A binder for this site on thioredoxin 1 from the Pseudomonas syringae group faced a mixed chemical problem. It had to cover a patch of aromatic and aliphatic side chains on a loop and helix, while accommodating the lysines, arginines and carboxylates around it. All structures and binding outcomes here were computed from modeled interfaces, and none was measured.

Target sequence: MSVIVVNDDEFVKALEKKPPFLLAEFSRPGKNTFGEDDYSTRTGKIMDDLALEYDGKVVILRLPMESCEKTVKAYNVESVPTVIFFKQGERLETVTDFHLKFWFKTRLNEWLAQE

Starting antibody Fv: VH: QVQLVQSGAEVKKPGASVKVSCKASGYTLTKYYLSWVRQAPGQGLEWMGVILNAGGTSYAQKLQGRVTMTTDTSTSTAYMELRSLRSDDTAVYYCARFTVRGLDVWGQGTTVTVSS VL: DIQMTQSPSSLSASVGDRVTITCRASEDVDDFLSWYQQKPGKAPKLLIYAASNLHTGVPSRFSGSGSGTDFTLTISSLQPEDFATYYCQQFYDGVTFGQGTKLEIK

Predicted structure:
């Protein structure tokens, strides 16, 4: 299953279903001052890969900052990229700044092993 | 300025363990990943694993179960422990700071010799 | 797992030569590709990051190019201090080094 782009209302509905594991990727993709993909864009590519690799195990949602103002305020998201990990609808961890793909895989595999 | 200094050479017998230290200076250890890489005599570089800035670890599959990587933030020191040593673990062991640019700062290396 | 294949495995060249070393990834690694230089008895040193950017203090005769799966390291005019072993490394998914390219004086 691919990453699902959501607005505020769609996010609330998805979270209310209490999937065992959910990642919320807060995004504002763009280019840095050198014309390269910024870290929000690069994180999005990582999330796209993880959604395929963890299909059926982890739900991954993308929340554009400008379309999710209520959620951004509710979770006090101040920067991009930010990824919030949820377990059974409850916030487990908030991750700011750029992290490599194997960082996310390490965390996800640790959680899945506890199930 | 930015520097990684490793503990000295070790000679071990098969079955023993080795713990190599890597002291960081000139930067905050917990703001970056730290990786361990080894190189057997006459061979290429082999990635062993990484300890993340959040404390999680990821190890090379071949070493899973035999290696433990830790940090002590109070001393700015990282450690790599390799257990159940075999003769083919003879290598130079490097720690390196791991960033989005790759391994930008390397320790001087620690030679570990495993012989009977 | 992403395999990195360097070509050639070894190379003999003369001072002043233009040298090209290639690195091929088995899967798309974007620009999460770095090049290292290692001299005997020394730790590797970072040369190129993000496929094409020179690390601080690296001479401008070194350049890198490529993205995705095919990458090239070029030395435009070989100097005596450039005889070493060169490694590429991907870190998009896991960490994998190429097998190395030994550059020797002819």
């Amino acid at each position: 299953m691919s990453v699902i782009v959501v607005n505020d209302d769609e996010f609330v509905k998805a979270l209310e279903k209490k999937p065992p594991f959910l990642l919320a990727e807060f995004s504002r993709p763009g280019k840095n001052t050198f014309g390269e993909d910024d870290y929000s864009t690069r994180t999005g590519k990582i999330m796209d890969d993880l959604a395929l690799e963890y299909d059926g195990k982890v739900v991954i949602l993308r929340l554009p900052m400008e379309s999710c103002e209520k959620t951004v305020k509710a979770y006090n998201v101040e920067s991009v990229p930010t990824v919030i990990f949820f377990k059974q609808g409850e916030r487990l961890e908030t991750v700011t700044d750029f992290h490599l793909k194997f960082w996310f895989k390490t965390r996800l595999n640790e959680w899945l092993a506890q199930e | 300025q930015v520097q990684l200094v490793q503990s000295g050479a070790e000679v071990k017998k098969p079955g023993a363990s080795v713990k190599v230290s890597c002291k960081a200076s000139g930067y905050t250890l917990t703001k970056y990943y730290l990786s361990w890489v080894r190189q057997a005599p006459g061979q290429g570089l082999e990635w062993m694993g990484v300890i993340l800035n959040a404390g999680g670890t990821s190890y090379a599959q071949k070493l899973q179960g035999r290696v433990t990587m830790t940090t002590d933030t109070s001393t700015s020191t990282a450690y790599m422990e390799l257990r159940s040593l075999r003769s083919d673990d003879t290598a130079v062991y490097y720690c390196a700071r791991f960033t989005v640019r790759g391994l930008d700062v390397w320790g001087q290396g620690t030679t570990v010799t495993v012989s009977s | 797992d992403i395999q990195m294949t360097q070509s050639p495995s070894s190379l003999s060249a003369s001072v002043g030569d233009r040298v090209t070393i290639t690195c091929r990834a088995s899967e798309d690694v974007d620009d999460f590709l770095s090049w290292y230089q290692q001299k005997p008895g020394k730790a590797p040193k970072l040369l190129i990051y993000a496929a094409s950017n020179l690390h601080t203090g690296v001479p401008s005769r070194f350049s890198g190019s490529g993205s995705g799966t095919d990458f090239t390291l070029t030395i435009s005019s070989l100097q005596p201090e450039d005889f070493a072993t060169y490694y590429c490394q991907q870190f998009y998914d896991g960490v994998t080094f190429g097998q190395g390219t030994k550059l020797e004086i002819k």

Residues were numbered sequentially along each chain, without an antibody numbering scheme. At the start, heavy-chain Y33, V50, L52 and F98 gathered around target F102, while light-chain F32 and F91 lay against target L100. Light-chain D30, D31 and D93 formed salt bridges with the target's basic side chains. Each mutant was compared with the parent sequence, meaning the best design up to that point.

## Mutant 1: heavy-chain N53V

Heavy-chain N53V left predicted affinity about the same. In CDR-H2, asparagine had only grazed target H99 and W103, whereas valine rested against H99. The added nonpolar contact brought no evident benefit, and the swap was dropped.

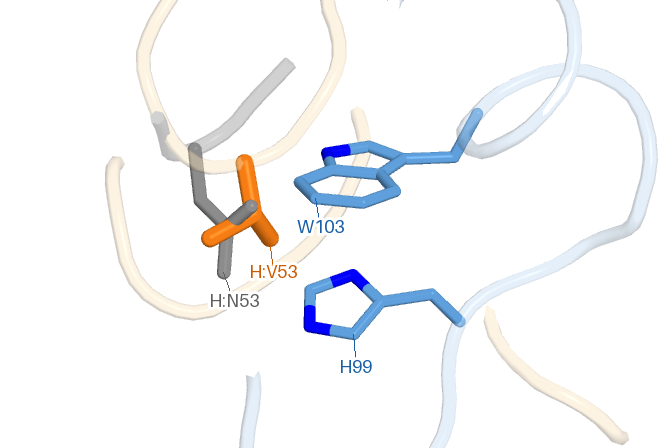
Heavy-chain N53V, with the old side chain in gray, the new one in orange, and target H99 and W103 in blue. Each close-up shows one of several predicted models, with close polar atoms joined by dashes; the text follows the consensus of the predictions, so the two can differ.

## Mutant 2: heavy-chain F98Q/light-chain F91L

With heavy-chain F98Q/light-chain F91L, the Fv was about as likely to bind, by the model. Glutamine in CDR-H3 gave up the ring's packing against target L100 and F102. Leucine in CDR-L3 still covered target L100, and light-chain Y92 gained contact with target I46, possibly offsetting the loss. Neither swap was kept.

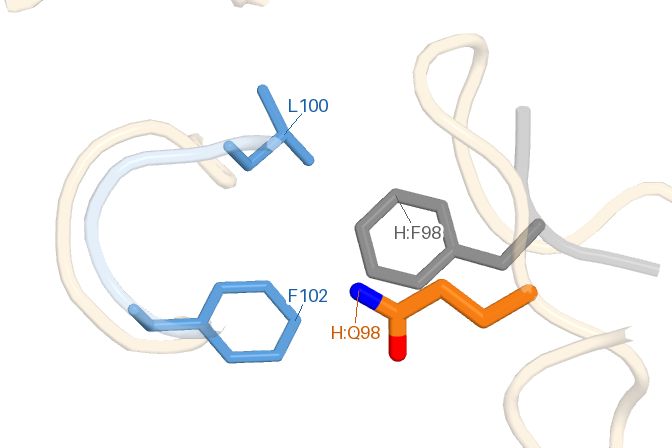
Heavy-chain F98Q beside target L100 and F102.

## Mutant 3: heavy-chain V50A

Heavy-chain V50A made no appreciable difference to predicted affinity. The smaller CDR-H2 side chain still reached target F102, and heavy-chain S58 now met that ring too, so its coverage seemed preserved. The parent sequence retained valine.

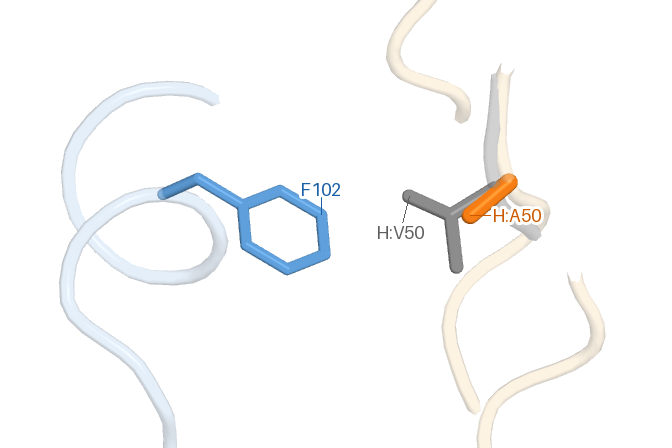
Heavy-chain V50A next to target F102.

## Mutant 4: heavy-chain Y33P

After heavy-chain Y33P, predicted affinity held steady. The CDR-H1 tyrosine had hydrogen-bonded to target H99 and pressed against F102 and W103. Proline merely brushed W103, and heavy-chain L52 also lost contact with target F102. The contacts did not explain why these losses cost so little. Proline was not adopted.

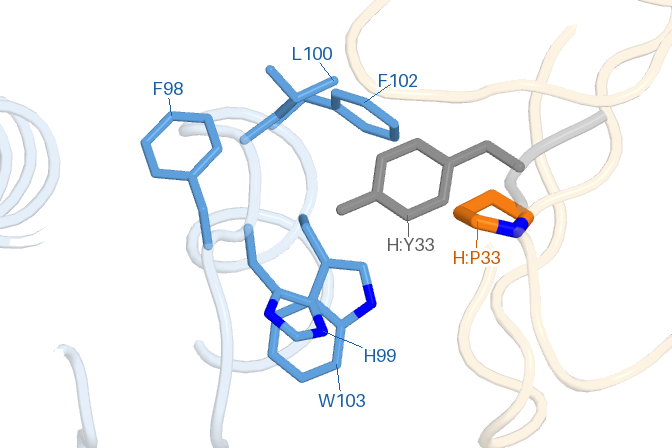
Heavy-chain Y33P among target residues including H99, F102 and W103.

## Mutant 5: heavy-chain T57I

Heavy-chain T57I was essentially neutral for predicted affinity and was set aside. Both side chains only skimmed target T106 and E110, suggesting that this CDR-H2 position was too peripheral for extra hydrophobic surface to matter.

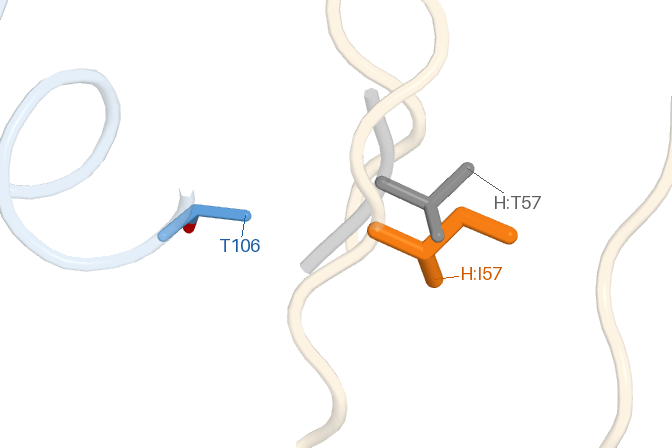
Heavy-chain T57I near target T106.

## Mutant 6: heavy-chain Y33A/S58L

The heavy-chain Y33A/S58L mutant was less likely to bind, by the model, and was discarded. In the parent sequence, tyrosine had engaged target H99, F102 and W103, while the CDR-H2 serine lay at the edge of target T106. The mutant could not be placed reliably. Alanine may have left the aromatic patch uncovered, but proline had shed contacts there without penalty, and neither swap was tested alone.

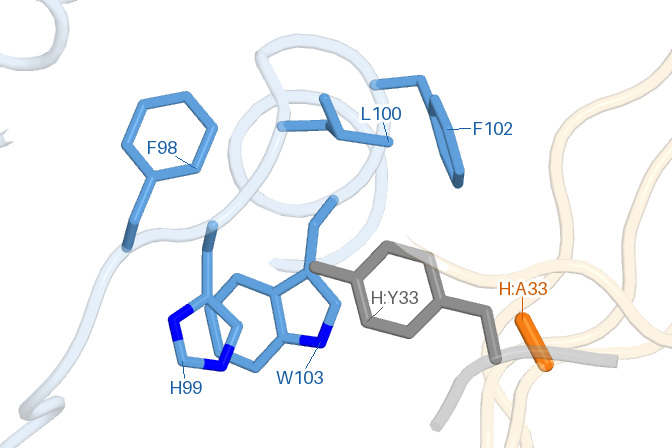
Heavy-chain Y33A with target H99, F102, W103 and their neighbors.

## Mutant 7: heavy-chain A54P/S58L

Heavy-chain A54P/S58L left predicted affinity roughly level. At CDR-H2 position 54, a glancing contact with target W103 became a backbone hydrogen bond. Leucine settled against target F102, and light-chain N53 gained a hydrogen bond to target E36. These additions yielded no net gain and were not carried forward, although the tolerance of S58L here cast more suspicion on Y33A in the previous mutant.

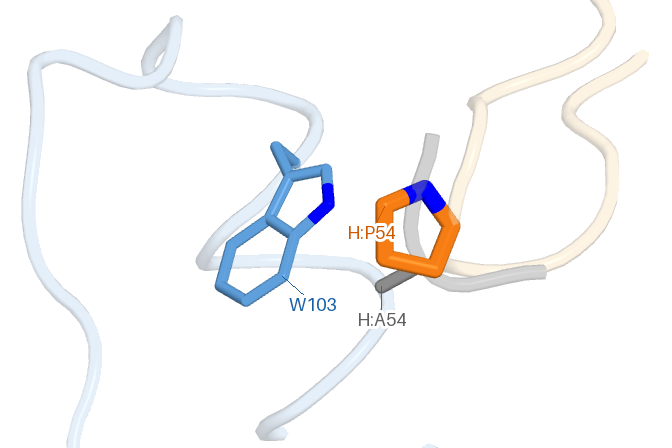
Heavy-chain A54P beside target W103.

## Mutant 8: heavy-chain F98Y

With heavy-chain F98Y, predicted affinity fell. Phenylalanine had nestled against target L100 and F102, but the tyrosine mutant gave no dependable structure. The added hydroxyl may have crowded this nonpolar spot or been buried without a partner. Polarity alone seemed an insufficient reason, since the smaller, flexible glutamine had been tolerated. Phenylalanine stayed.

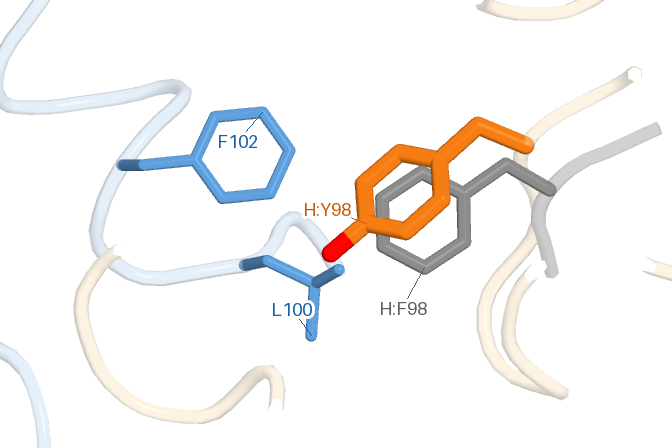
Heavy-chain F98Y near target L100 and F102.

## Mutant 9: heavy-chain F98L

Heavy-chain F98L was about as likely to bind as the parent sequence, by the model. Leucine preserved the contacts with target L100 and F102, indicating that an aromatic ring was dispensable here. Offering no advantage, it was not kept.

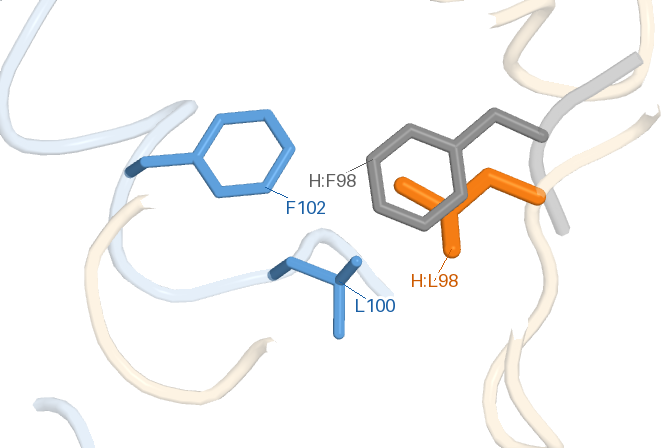
Heavy-chain F98L alongside target L100 and F102.

## Mutant 10: heavy-chain Y33W/L52D

Under heavy-chain Y33W/L52D, predicted affinity fell sharply, and the pair was rejected. Both original residues had lain against target F102 and W103, with leucine also reaching T106. No trustworthy arrangement emerged for the mutant. Tryptophan may have been too bulky, or aspartate too costly to strip of water beside aromatic rings, but their effects could not be separated.

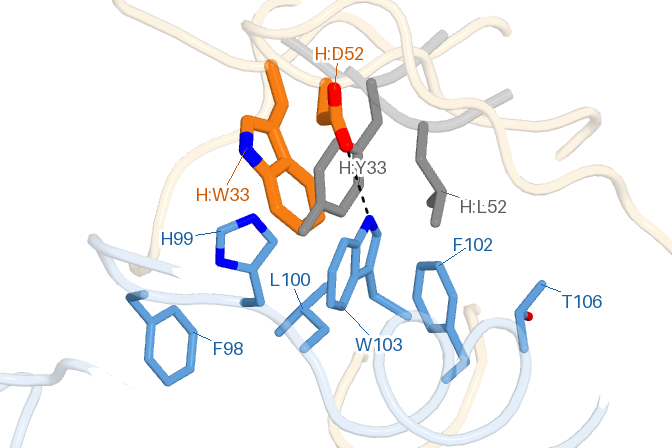
Heavy-chain Y33W/L52D with target residues including H99, F102, W103 and T106.

## Mutant 11: heavy-chain Y33M

With heavy-chain Y33M, predicted affinity rose. Methionine maintained the packing against target F102 and W103, although the hydrogen bond to H99 disappeared and heavy-chain L52 slipped off target F102. A flexible thioether may have fitted the two rings better than a rigid phenol, though the contacts alone did not account for the gain. This mutant became the parent sequence.

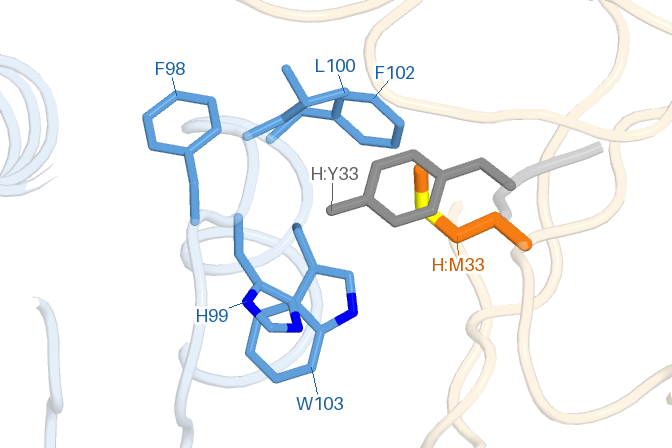
Heavy-chain Y33M with target H99, F102, W103 and nearby residues.

## Mutant 12: heavy-chain L52I/light-chain F32D

Heavy-chain L52I/light-chain F32D produced little change in predicted affinity. Isoleucine held on to target W103 and T106 but lost R107. In CDR-L1, aspartate traded the ring's contacts with target R42, F98 and L100 for a salt bridge to R42. Charge pairing may have compensated for lost packing. Neither swap was retained.

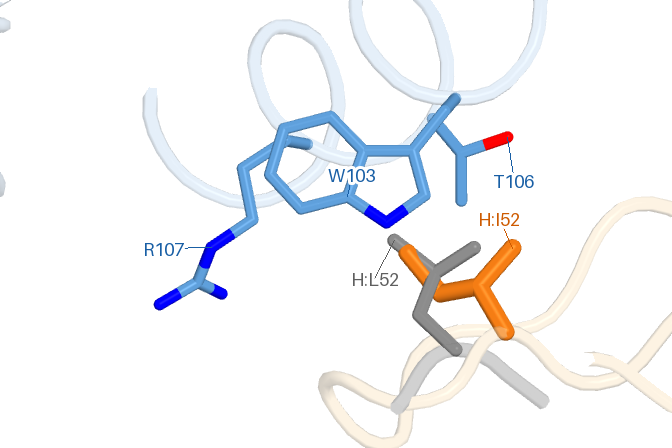
Heavy-chain L52I beside target W103, T106 and R107.

## Mutant 13: heavy-chain N53E/light-chain N53K

Heavy-chain N53E/light-chain N53K made the Fv more likely to bind, by the model. Glutamate preserved the hydrogen bond to target W103 that asparagine made in the current parent sequence. In CDR-L2, where asparagine had no stable contact, lysine came just within reach of target E36. A charged hydrogen-bond acceptor, attraction to E36, or both could have helped. The swaps were carried forward together.

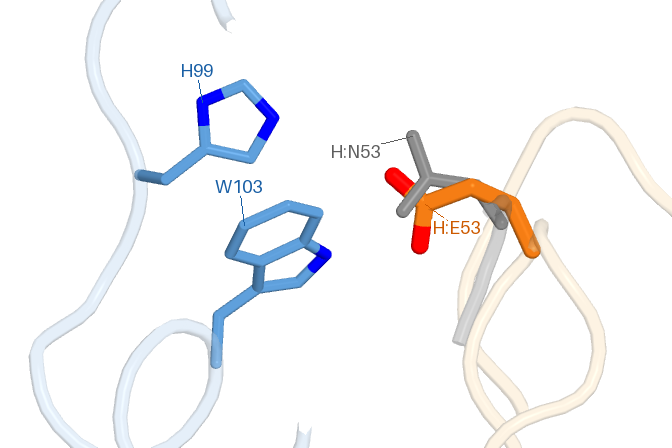
Heavy-chain N53E near target H99 and W103.

## Mutant 14: heavy-chain E53I/light-chain D93W

The heavy-chain E53I/light-chain D93W mutant was far less likely to bind, by the model, and its geometry was uncertain. Isoleucine could not reproduce glutamate's hydrogen bond to target W103. Tryptophan in CDR-L3 removed a negative charge near target E53, but that same charge had formed salt bridges with target K101 and K105. Either loss, or the indole's bulk, might have been responsible. The parent sequence stood.

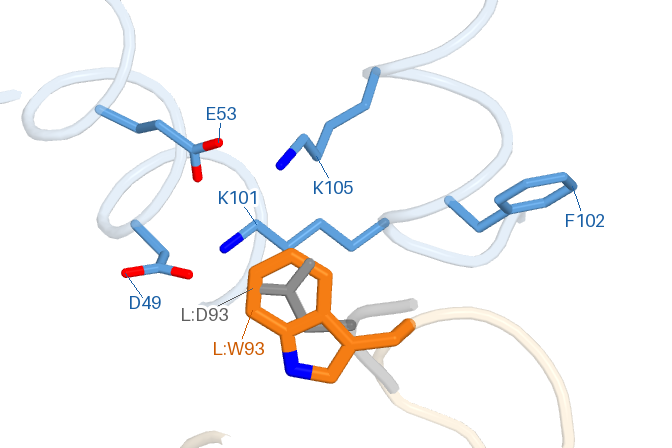
Light-chain D93W among target residues including E53, K101 and K105.

## Mutant 15: heavy-chain T99I/light-chain Y92H

After heavy-chain T99I/light-chain Y92H, predicted affinity was much as before. The CDR-H3 position stayed at the fringe of target L100. The CDR-L3 tyrosine had hydrogen-bonded to target D49 and leaned on I46 and K101, whereas histidine made only faint contact with D49, K101 and F102. The contacts left the lack of a penalty unexplained, and both swaps were dropped.

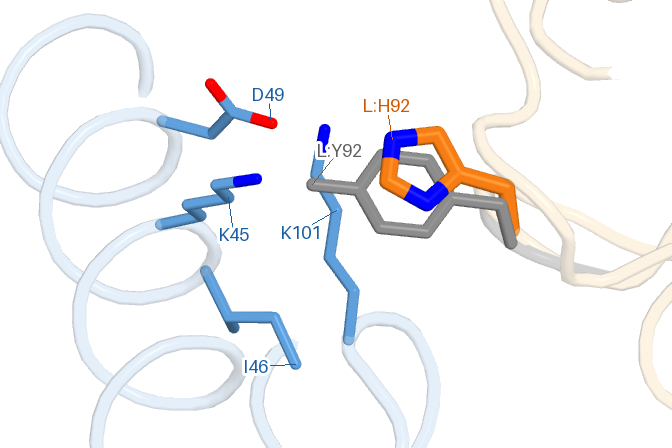
Light-chain Y92H with target K45, I46, D49 and K101.

## Mutant 16: light-chain F32Y

Light-chain F32Y raised predicted affinity and was kept. The ring still covered target F98 and L100, while its packing against target R42 gave way to a hydrogen bond. Light-chain D30 lost the salt bridge it had made with R42 in the parent sequence. Tyrosine apparently suited this boundary by serving both polar and nonpolar neighbors, whereas aspartate had served only the arginine.

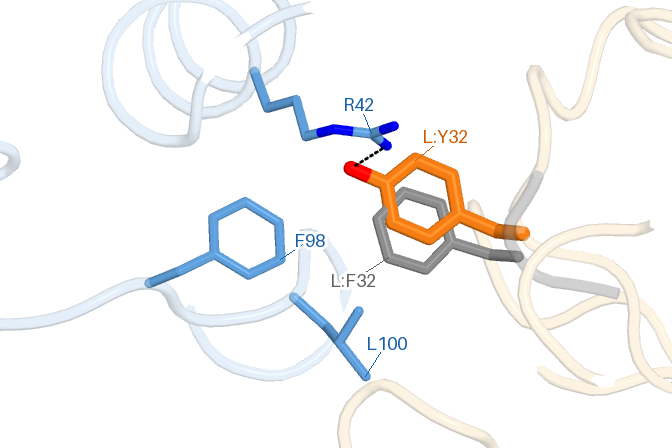
Light-chain F32Y beside target R42, F98 and L100.

## The resulting design

The best design combined heavy-chain Y33M/N53E with light-chain F32Y/N53K, and its predicted affinity was far above that of the start. Its interface was modeled with confidence and included a salt bridge from light-chain K53 to target E36.

Final Fv: VH: QVQLVQSGAEVKKPGASVKVSCKASGYTLTKYMLSWVRQAPGQGLEWMGVILEAGGTSYAQKLQGRVTMTTDTSTSTAYMELRSLRSDDTAVYYCARFTVRGLDVWGQGTTVTVSS VL: DIQMTQSPSSLSASVGDRVTITCRASEDVDDYLSWYQQKPGKAPKLLIYAASKLHTGVPSRFSGSGSGTDFTLTISSLQPEDFATYYCQQFYDGVTFGQGTKLEIK

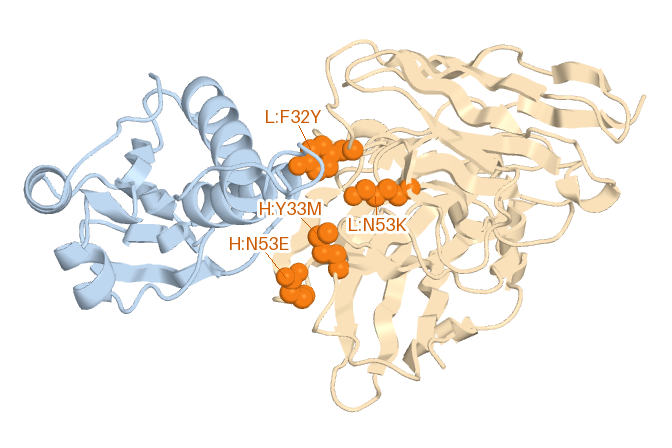
The whole final complex, with the target in pale blue, the binder in pale orange, and side chains that differed from the start as orange spheres.

## What the predictions favored

The predictions favored nonpolar cover over target F98, L100, F102 and W103. Heavy-chain M33, V50, L52, F98 and V100 supplied it, along with light-chain Y32 and F91. Methionine fared best of the residues tried at heavy-chain 33, while heavy-chain 50 and 98 accepted smaller aliphatic side chains.

Around that core, they favored polar partners: light-chain Y32 and D31 for target R42, light-chain D93 for target K101 and K105, and the jointly tested heavy-chain E53 and light-chain K53 for target W103 and E36, respectively. Light-chain Y92 hydrogen-bonded to target D49 but appeared replaceable.

The changes to avoid, by the model, were tyrosine at heavy-chain 98 and the pairs heavy-chain Y33A/S58L, heavy-chain Y33W/L52D and heavy-chain E53I/light-chain D93W. These suggested caution about drastic size changes or buried charge at the aromatic patch, and about replacing paired carboxylates with hydrophobic side chains. Extra contacts alone did not reliably raise predicted affinity, and the match of each side chain to its surroundings seemed to matter more.